# Nanobody variants against a DUF4351 domain-containing protein

The target was a DUF4351 domain-containing protein from Chromatiaceae.

Target sequence: MIRLPAGLEADFRQELYAFEEQQHMPYVTTVEQAGIQKGLQQGEATILLRQLSTKFGAEAAEQYRTRIESAEPQQLEQWSERILSAETPETIFH

Starting nanobody, numbered sequentially along the chain: QVQLQESGGGLVQAGGSLRLSCAASGSISDYNFMGWYRQAPGKQREFVAISYGSKAGYAGSVKGRFTISRDNAKNTVYLQMNSLEPEDTAVYYCNVDTFDGAYWGQGTQVTVSA

Predicted complex (target, then binder):
């Protein structure tokens, strides 16, 4: 039996960890978590690329596409904050 | 899909203030960029201000005079424009950037007279 509750809060997160340990299902949970993290990364990258195109044009978005699409979520968040005050695309990615 | 409705534009004398609003028809999260762009007659659209989460950025020409803010409970972003100059005359457009696309309002006219 595999089930995970929808929606997590601090209290529910604590109970989820206890349930997962008791069930000994790390490989299925790990695959599901990897898929969720990949989807979140793809969503953040898509939004950043669109904002880069909106602010600086399609050529800028294409120039940085591969870097953005392969970046870790922490890097995507940093770049998403840098774009707010950037006057050129180059100042985002250094 | 997100629909955007701008309001708050109008005619104002130089040195005056206006507050623009942009109400979104759907839920907006901290991961969506919301912002303002403007286009004066005969010129290209230019960046004005942008919000991401609790942070904001501004074009140099408006920094210190304009303030962007958001009210997530109302799905609304605001642009407070102070110390307006005739060069601020333009149509102001709201923009929201989401996973499935960028959405634009129809625009609201701001006219600043000398």
């Amino acid at each position: 039996m595999i089930r995970l509750p929808a929606g997590l809060e601090a209290d529910f997160r604590q109970e989820l960890y206890a349930f997962e340990e008791q069930q000994h299902m790390p490989y299925v949970t790990t695959v599901e978590q990897a898929g969720i993290q990949k989807g979140l990364q793809q969503g953040e990258a898509t939004i950043l690329l669109r904002q880069l195109s909106t602010k600086f044009g399609a050529e800028a978005a294409e120039q940085y596409r591969t870097r953005i699409e392969s970046a870790e979520p922490q890097q995507l968040e940093q770049w998403s904050e840098r774009i707010l005050s950037a006057e050129t695309p180059e100042t985002i990615f250094h | 899909q997100v629909q955007l409705q701008e309001s708050g534009g109008g005619l104002v004398q130089a040195g005056g203030s206006l507050r623009l609003s942009c109400a979104a028809s759907g839920s907006i999260s901290d991961y969506n960029f919301m912002g303002w762009y403007r286009q004066a007659p005969g010129k290209q659209r230019e960046f004005v201000a942008i919000s991401y989460g609790s942070k904001a950025g501004y074009a140099g020409s408006v920094k210190g005079r304009f303030t962007i803010s958001r009210d997530n409970a109302k799905n609304t972003v605001y642009l407070q424009m102070n110390s307006l100059e005739p060069e601020d005359t333009a149509v102001y457009y709201c923009n929201v950037d989401t996973f499935d696309g960028a959405y634009w309002g129809q625009g609201t006219q701001v006219t600043v007279s000398a």

All structures and effects on binding were computed from a model's assessment of the interface, not measured.

## 1. Binder Phe33 and Asp97

With the starting nanobody as template, mutating phenylalanine 33 to leucine and aspartate 97 to glutamate was predicted to destabilize the complex severely. Phe33 in CDR1 had rested against target Ile47, Gln51, Ser80, Ile83 and Leu84. Asp97 in CDR3 had salt-bridged target Arg50 and hydrogen-bonded to Gln51. No reliable pose emerged, and the mutations' effects could not be separated.

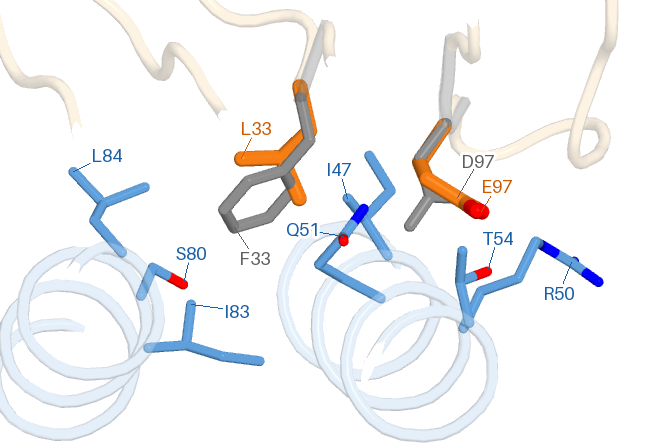
Leu33 and Glu97 overlaid on the earlier pose near target Ile47, Arg50 and Gln51, with old side chains gray, new ones orange and target residues blue. Here and below, any dashes link polar atoms that lie close in one sampled model; some don't hold up in repeat predictions, and the text doesn't count them.

## 2. Binder Phe33

The modelled interface deteriorated sharply on changing phenylalanine 33 to glutamine alone. The binder could no longer be placed with confidence, suggesting that a polar amide could not replace the ring against a largely hydrophobic helical surface.

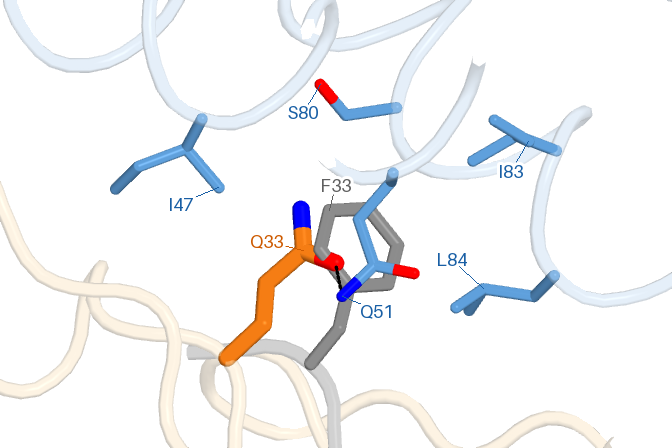
Phenylalanine 33 to glutamine, beside target Ile47, Ile83 and Leu84.

## 3. Binder Ser51

Serine 51 to tyrosine left predicted stability about the same. This CDR2 serine had grazed target Leu84, and tyrosine found no lasting contact. A hydrogen bond from the binder's Phe99 backbone to target Arg50 disappeared without evident cost. The template was retained.

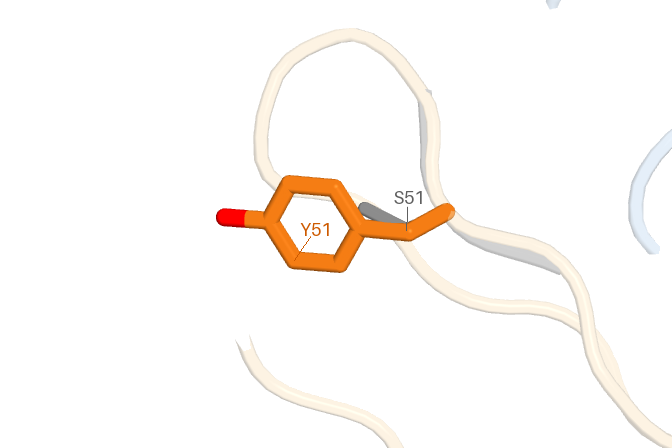
Serine 51 to tyrosine, with no target residue close enough to draw.

## 4. Binder Asp97

Aspartate 97 to tyrosine was predicted to destabilize the complex greatly, leaving no dependable pose. A bulky neutral ring probably could not reproduce the small carboxylate's charge pairing with target Arg50 or its hydrogen bonds to Gln51.

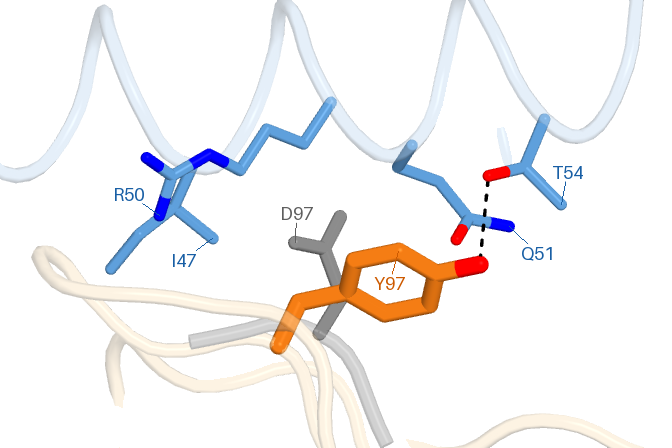
Aspartate 97 to tyrosine, near target Arg50, Gln51 and Thr54.

## 5. Binder Asp100

Changing aspartate 100 to glutamate made little difference to the modelled interface and was not adopted. Either acid only brushed target Arg50, although the binder's Phe99 backbone again lost its hydrogen bond to that arginine.

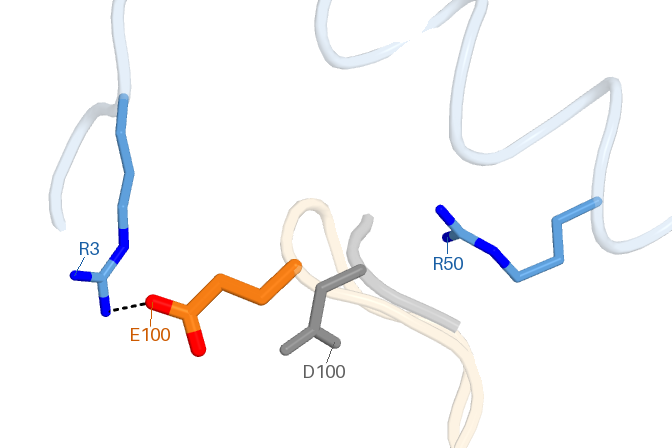
Aspartate 100 to glutamate, with target Arg3 and Arg50.

## 6. Binder Phe33

Phenylalanine 33 to serine brought a large predicted destabilization. No trustworthy pose remained to inspect, but serine was presumably too small and polar to cover target Ile47, Ile83 and Leu84.

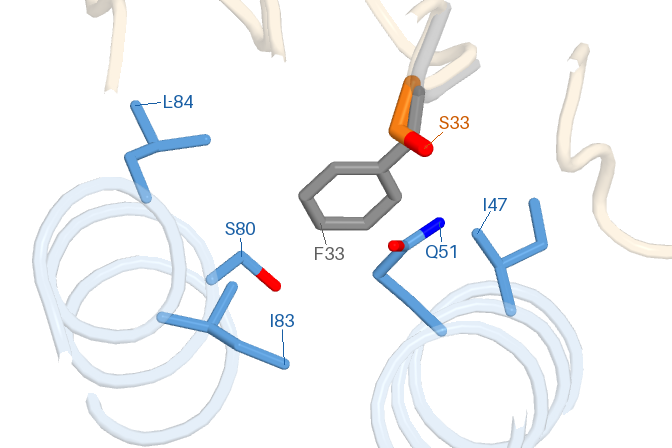
Phenylalanine 33 to serine, overlaid on the earlier pose near target Ile47, Ile83 and Leu84.

## 7. Binder Tyr31

With tyrosine 31 to glycine, the modelled interface improved, and this variant became the template. The CDR1 tyrosine had only skimmed target Glu44, Ile47 and Glu77, and glycine stayed marginally in touch with Ile47. Binder Phe33 gained packing against target Leu48, and binder Asp97 a hydrogen bond to target Thr54. Removing a bulky, little-used ring may have let the binder settle more closely.

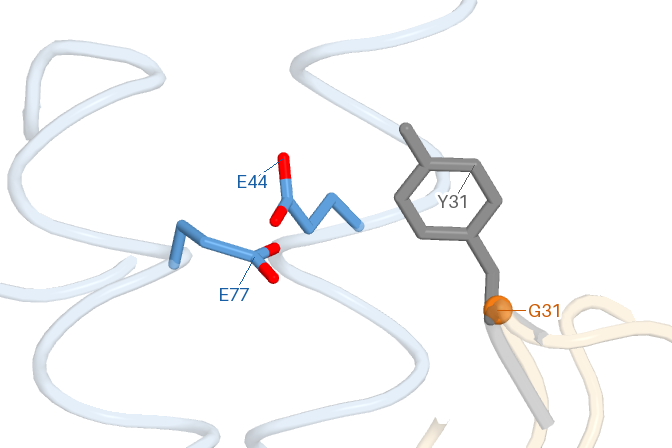
Tyrosine 31 to glycine, near target Glu44 and Glu77.

## 8. Binder Gly53 and Thr98

Together, glycine 53 to arginine and threonine 98 to aspartate were predicted to stabilize the complex, and both entered the template. Arg53 in CDR2 formed a salt bridge with target Glu77, where glycine had made no stable contact. Binder position 98 kept its backbone hydrogen bond to target Arg50. The new charge pair was a plausible cause, but this variant did not isolate it.

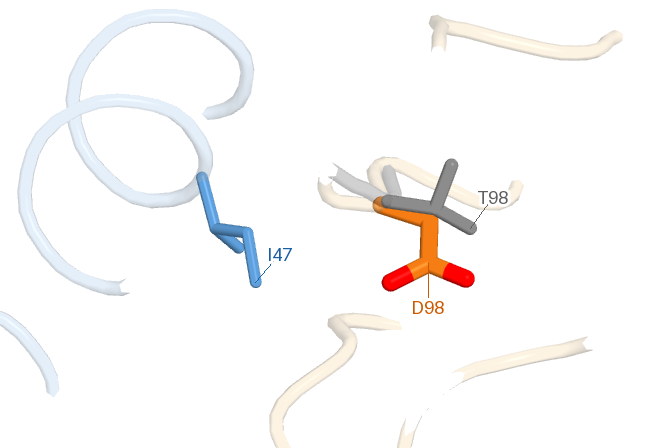
Threonine 98 to aspartate, with target Ile47.

## 9. Binder Gly101

Mutating glycine 101 to tyrosine made the modelled interface deteriorate badly. Both residues scarcely reached target Arg50. Elsewhere, binder Tyr37 lost its hydrogen bond to target Gln51 and its packing against Lys55, and binder Ile50 parted from Gln51. Binder Asp97 regained a salt bridge to target Arg50 that had lapsed in the template. Added bulk may have shifted CDR3.

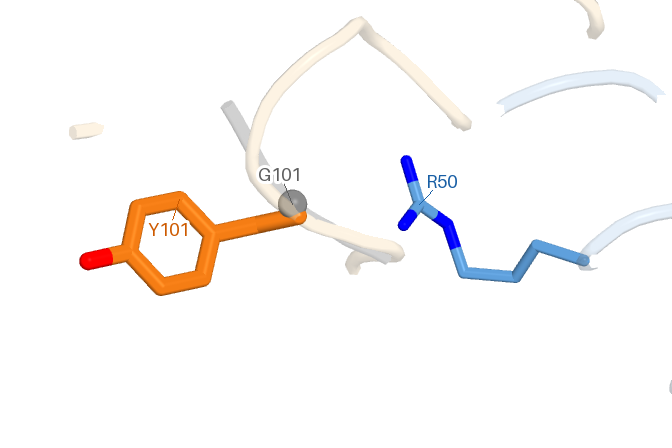
Glycine 101 to tyrosine near target Arg50, with the old binder overlaid on the new pose.

## 10. Binder Asn95 and Phe99

Asparagine 95 to leucine with phenylalanine 99 to tyrosine was predicted to be roughly neutral, and neither was kept. Position 95 remained a marginal contact, while Tyr99 preserved packing against target Gly43 and Ile47 but lost the backbone bond to Arg50. Binder Tyr37, Ile50 and Asp97 changed just as in variant 9, so those shifts alone did not explain that variant's decline.

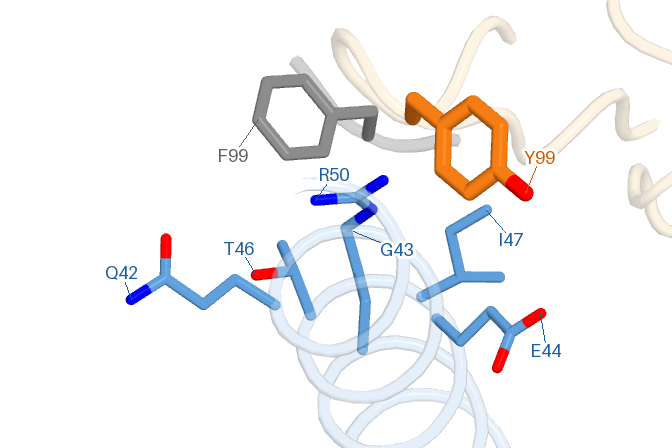
Phenylalanine 99 to tyrosine, beside target Gly43, Ile47 and Arg50.

## 11. Binder Gly57 and Gly101

Combining glycine 57 to valine with glycine 101 to glutamate strongly destabilized the predicted complex. The glycines had made only glancing contact with target Leu84 and Arg50, respectively, and the variant had no reliable pose. Position 101 may have needed glycine's small size or flexibility, though Val57 could also have been responsible.

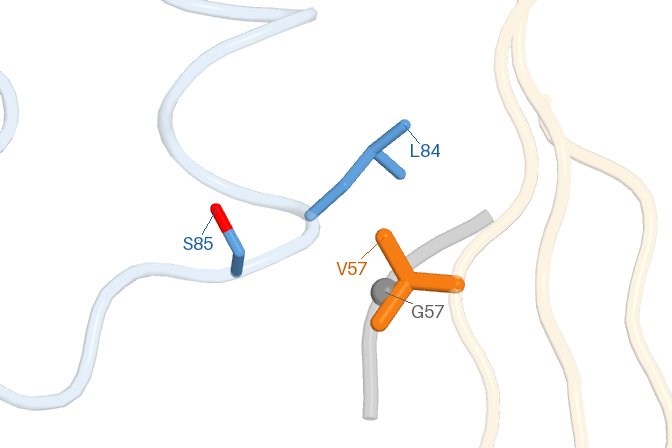
Glycine 57 to valine, near target Leu84 and Ser85.

## 12. Binder Asp100

The modelled interface deteriorated with aspartate 100 to glutamine. The residue's faint contact with target Arg50 vanished. Target Gln51 lost hydrogen bonds with binder Tyr37 and Asp97 and packing with Ile50, although Asp97 recovered its salt bridge. Since glutamate had been tolerated, negative charge here may have helped to position the loop.

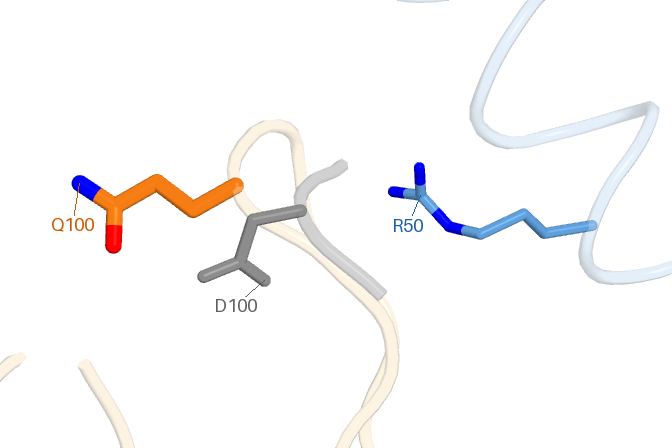
Aspartate 100 to glutamine, with target Arg50.

## 13. Binder Phe33

Phenylalanine 33 to methionine was predicted to destabilize the complex heavily. Methionine still met target Ile47, Gln51, Ser80 and Ile83, but not Leu84. Binder Tyr37 lost its packing against target Lys55, and binder Asp97 its bond to target Thr54. New contacts from binder Asn95 and Ala102 did not compensate. The site appeared to need the ring's broad, rigid shape as well as hydrophobicity.

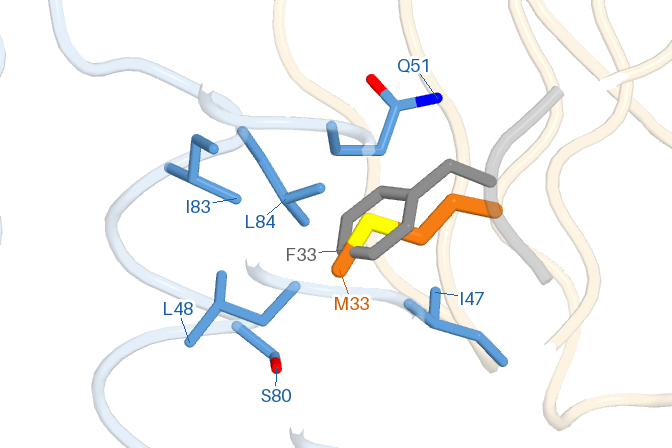
Phenylalanine 33 to methionine, among target Ile47, Leu48, Gln51, Ser80, Ile83 and Leu84.

## 14. Binder Tyr52

Tyrosine 52 to arginine improved the modelled interface and was carried into the template. The CDR2 tyrosine had hydrogen-bonded to target Glu77 and lain against Glu77, Ser80, Glu81 and Leu84. Arginine kept the Ser80 and Leu84 packing and formed salt bridges with Glu44 and Glu77. Its aliphatic stem and charged tip seemed to suit this border between hydrophobic and acidic surfaces.

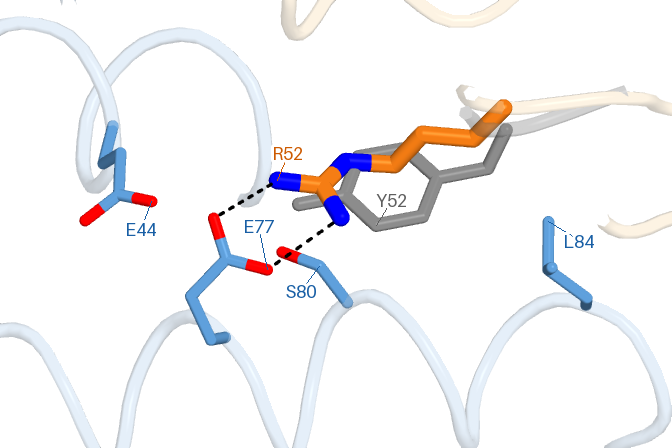
Tyrosine 52 to arginine near target Glu44, Glu77, Ser80 and Leu84, with the old binder overlaid on the new pose.

## 15. Binder Ser54

Predicted stability hardly moved with serine 54 to threonine, so the template stood. Neither side chain engaged the target consistently from this CDR2 position.

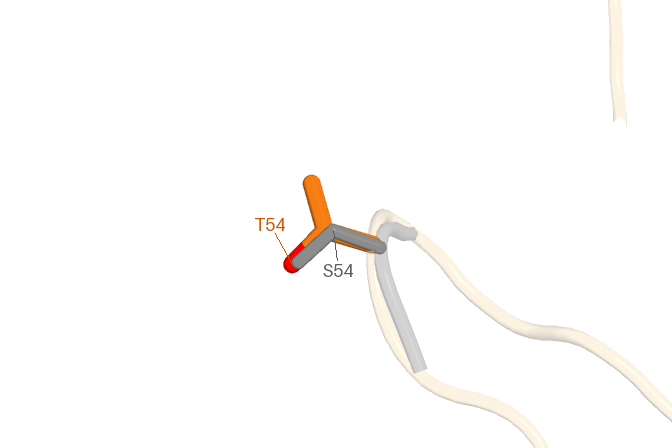
Serine 54 to threonine, with no target residue near enough to show.

## 16. Binder Lys55

Mutating lysine 55 to leucine left the modelled interface about as favorable as before and was not retained. Leucine gave up the salt bridge with target Glu81 but still leaned against that residue and also reached Leu84. The added nonpolar contact may have offset the lost charge pair.

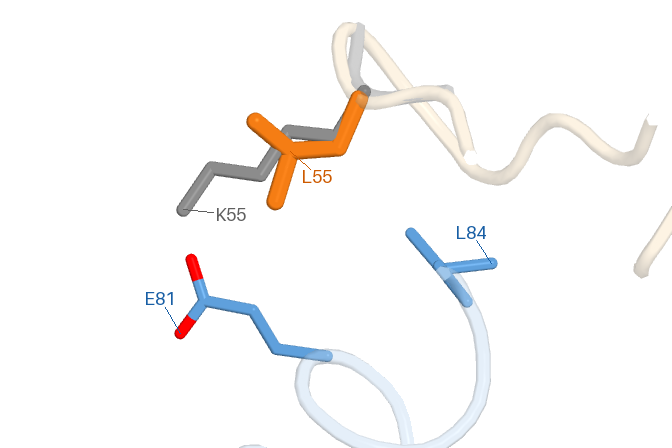
Binder lysine 55 to leucine, beside target Glu81 and Leu84.

## 17. Binder Asp98 and Phe99

Aspartate 98 to asparagine plus phenylalanine 99 to serine had no clear predicted effect, and the template was unchanged. Both positions kept their backbone hydrogen bonds to target Arg50. Ser99 still contacted target Ile47, but no longer Gly43 or Thr46. This stretch of CDR3 seemed to depend more on its backbone than its side chains.

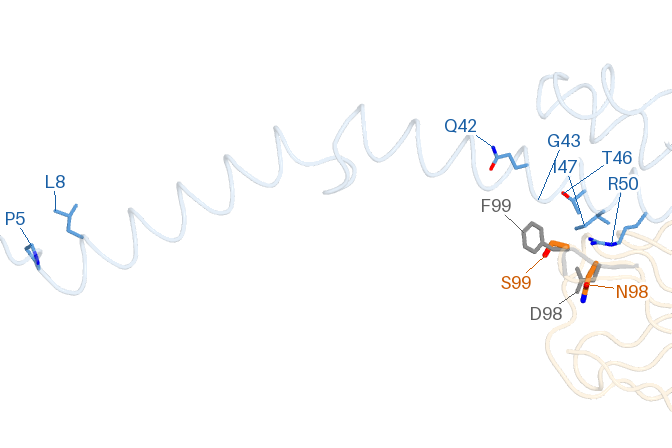
Aspartate 98 to asparagine and phenylalanine 99 to serine, near target Gly43, Thr46, Ile47 and Arg50.

## 18. Binder Arg53

Reverting arginine 53 to glycine was predicted to destabilize the complex. The salt bridge to target Glu77 disappeared with nothing in its place. This isolated part of variant 8 and indicated that Arg53 contributed even with binder Arg52 engaging the same glutamate.

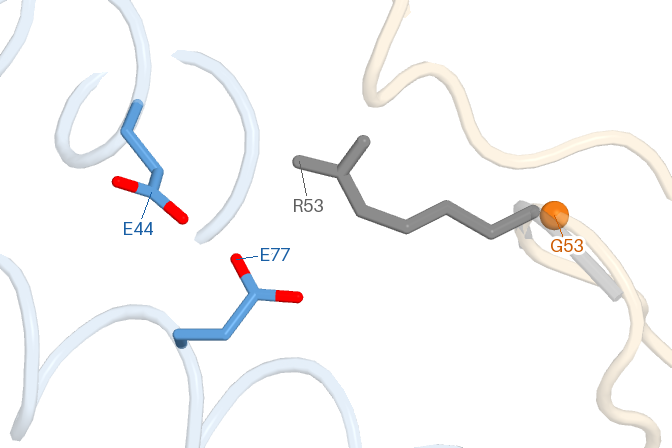
Arginine 53 to glycine, with target Glu44 and Glu77.

## 19. Binder Ile28

Isoleucine 28 to methionine was essentially neutral in the model and was not taken forward. Neither residue made persistent contact with the target from this part of CDR1.

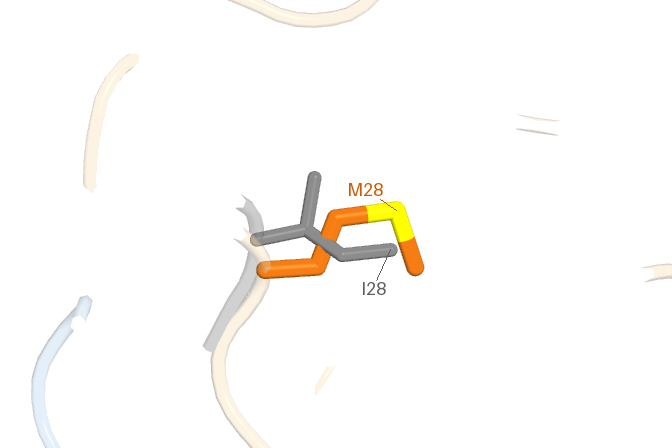
Isoleucine 28 to methionine, with no target residue within drawing range.

## The final design and what the predictions favored

The best design was variant 14, whose confidently modelled interface was greatly improved over the start. It carried tyrosine 31 to glycine, tyrosine 52 to arginine, glycine 53 to arginine and threonine 98 to aspartate.

Final sequence: QVQLQESGGGLVQAGGSLRLSCAASGSISDGNFMGWYRQAPGKQREFVAISRRSKAGYAGSVKGRFTISRDNAKNTVYLQMNSLEPEDTAVYYCNVDDFDGAYWGQGTQVTVSA

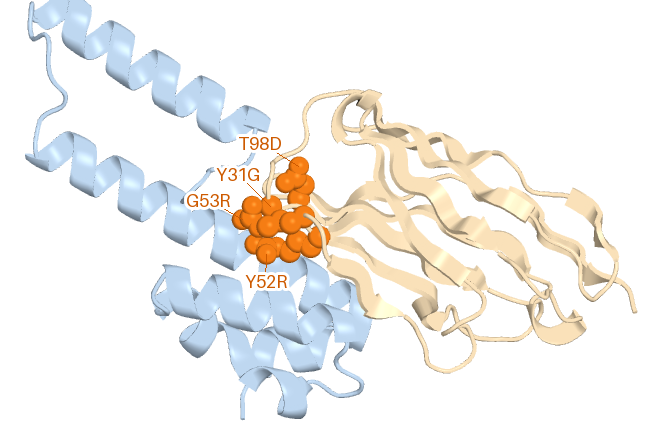
The final complex, with the target pale blue, the binder pale orange and side chains that differ from the start as orange spheres.

The predictions favored phenylalanine at binder position 33, covering target Ile47, Leu48, Gln51, Ser80, Ile83 and Leu84. They also favored a compact aspartate at 97, hydrogen-bonded to target Gln51 and Thr54, and arginines at 52 and 53, facing the acidic patch of target Glu44 and Glu77. Glycine was preferred at binder positions 31 and 101, and an acid at 100.

Binder positions 98 and 99 held target Arg50 through their backbones and tolerated other side chains, while position 55 accepted lysine or leucine. Binder Ile50 and framework residues Tyr37, Arg45, Phe47 and Trp104 completed the interface around target Gln51, Thr54 and Lys55, but were never varied.

The predictions argued against trading the Phe33 ring for a polar or flexible side chain, placing a bulky ring at 97 or 101, and removing the charge at 53 or 100.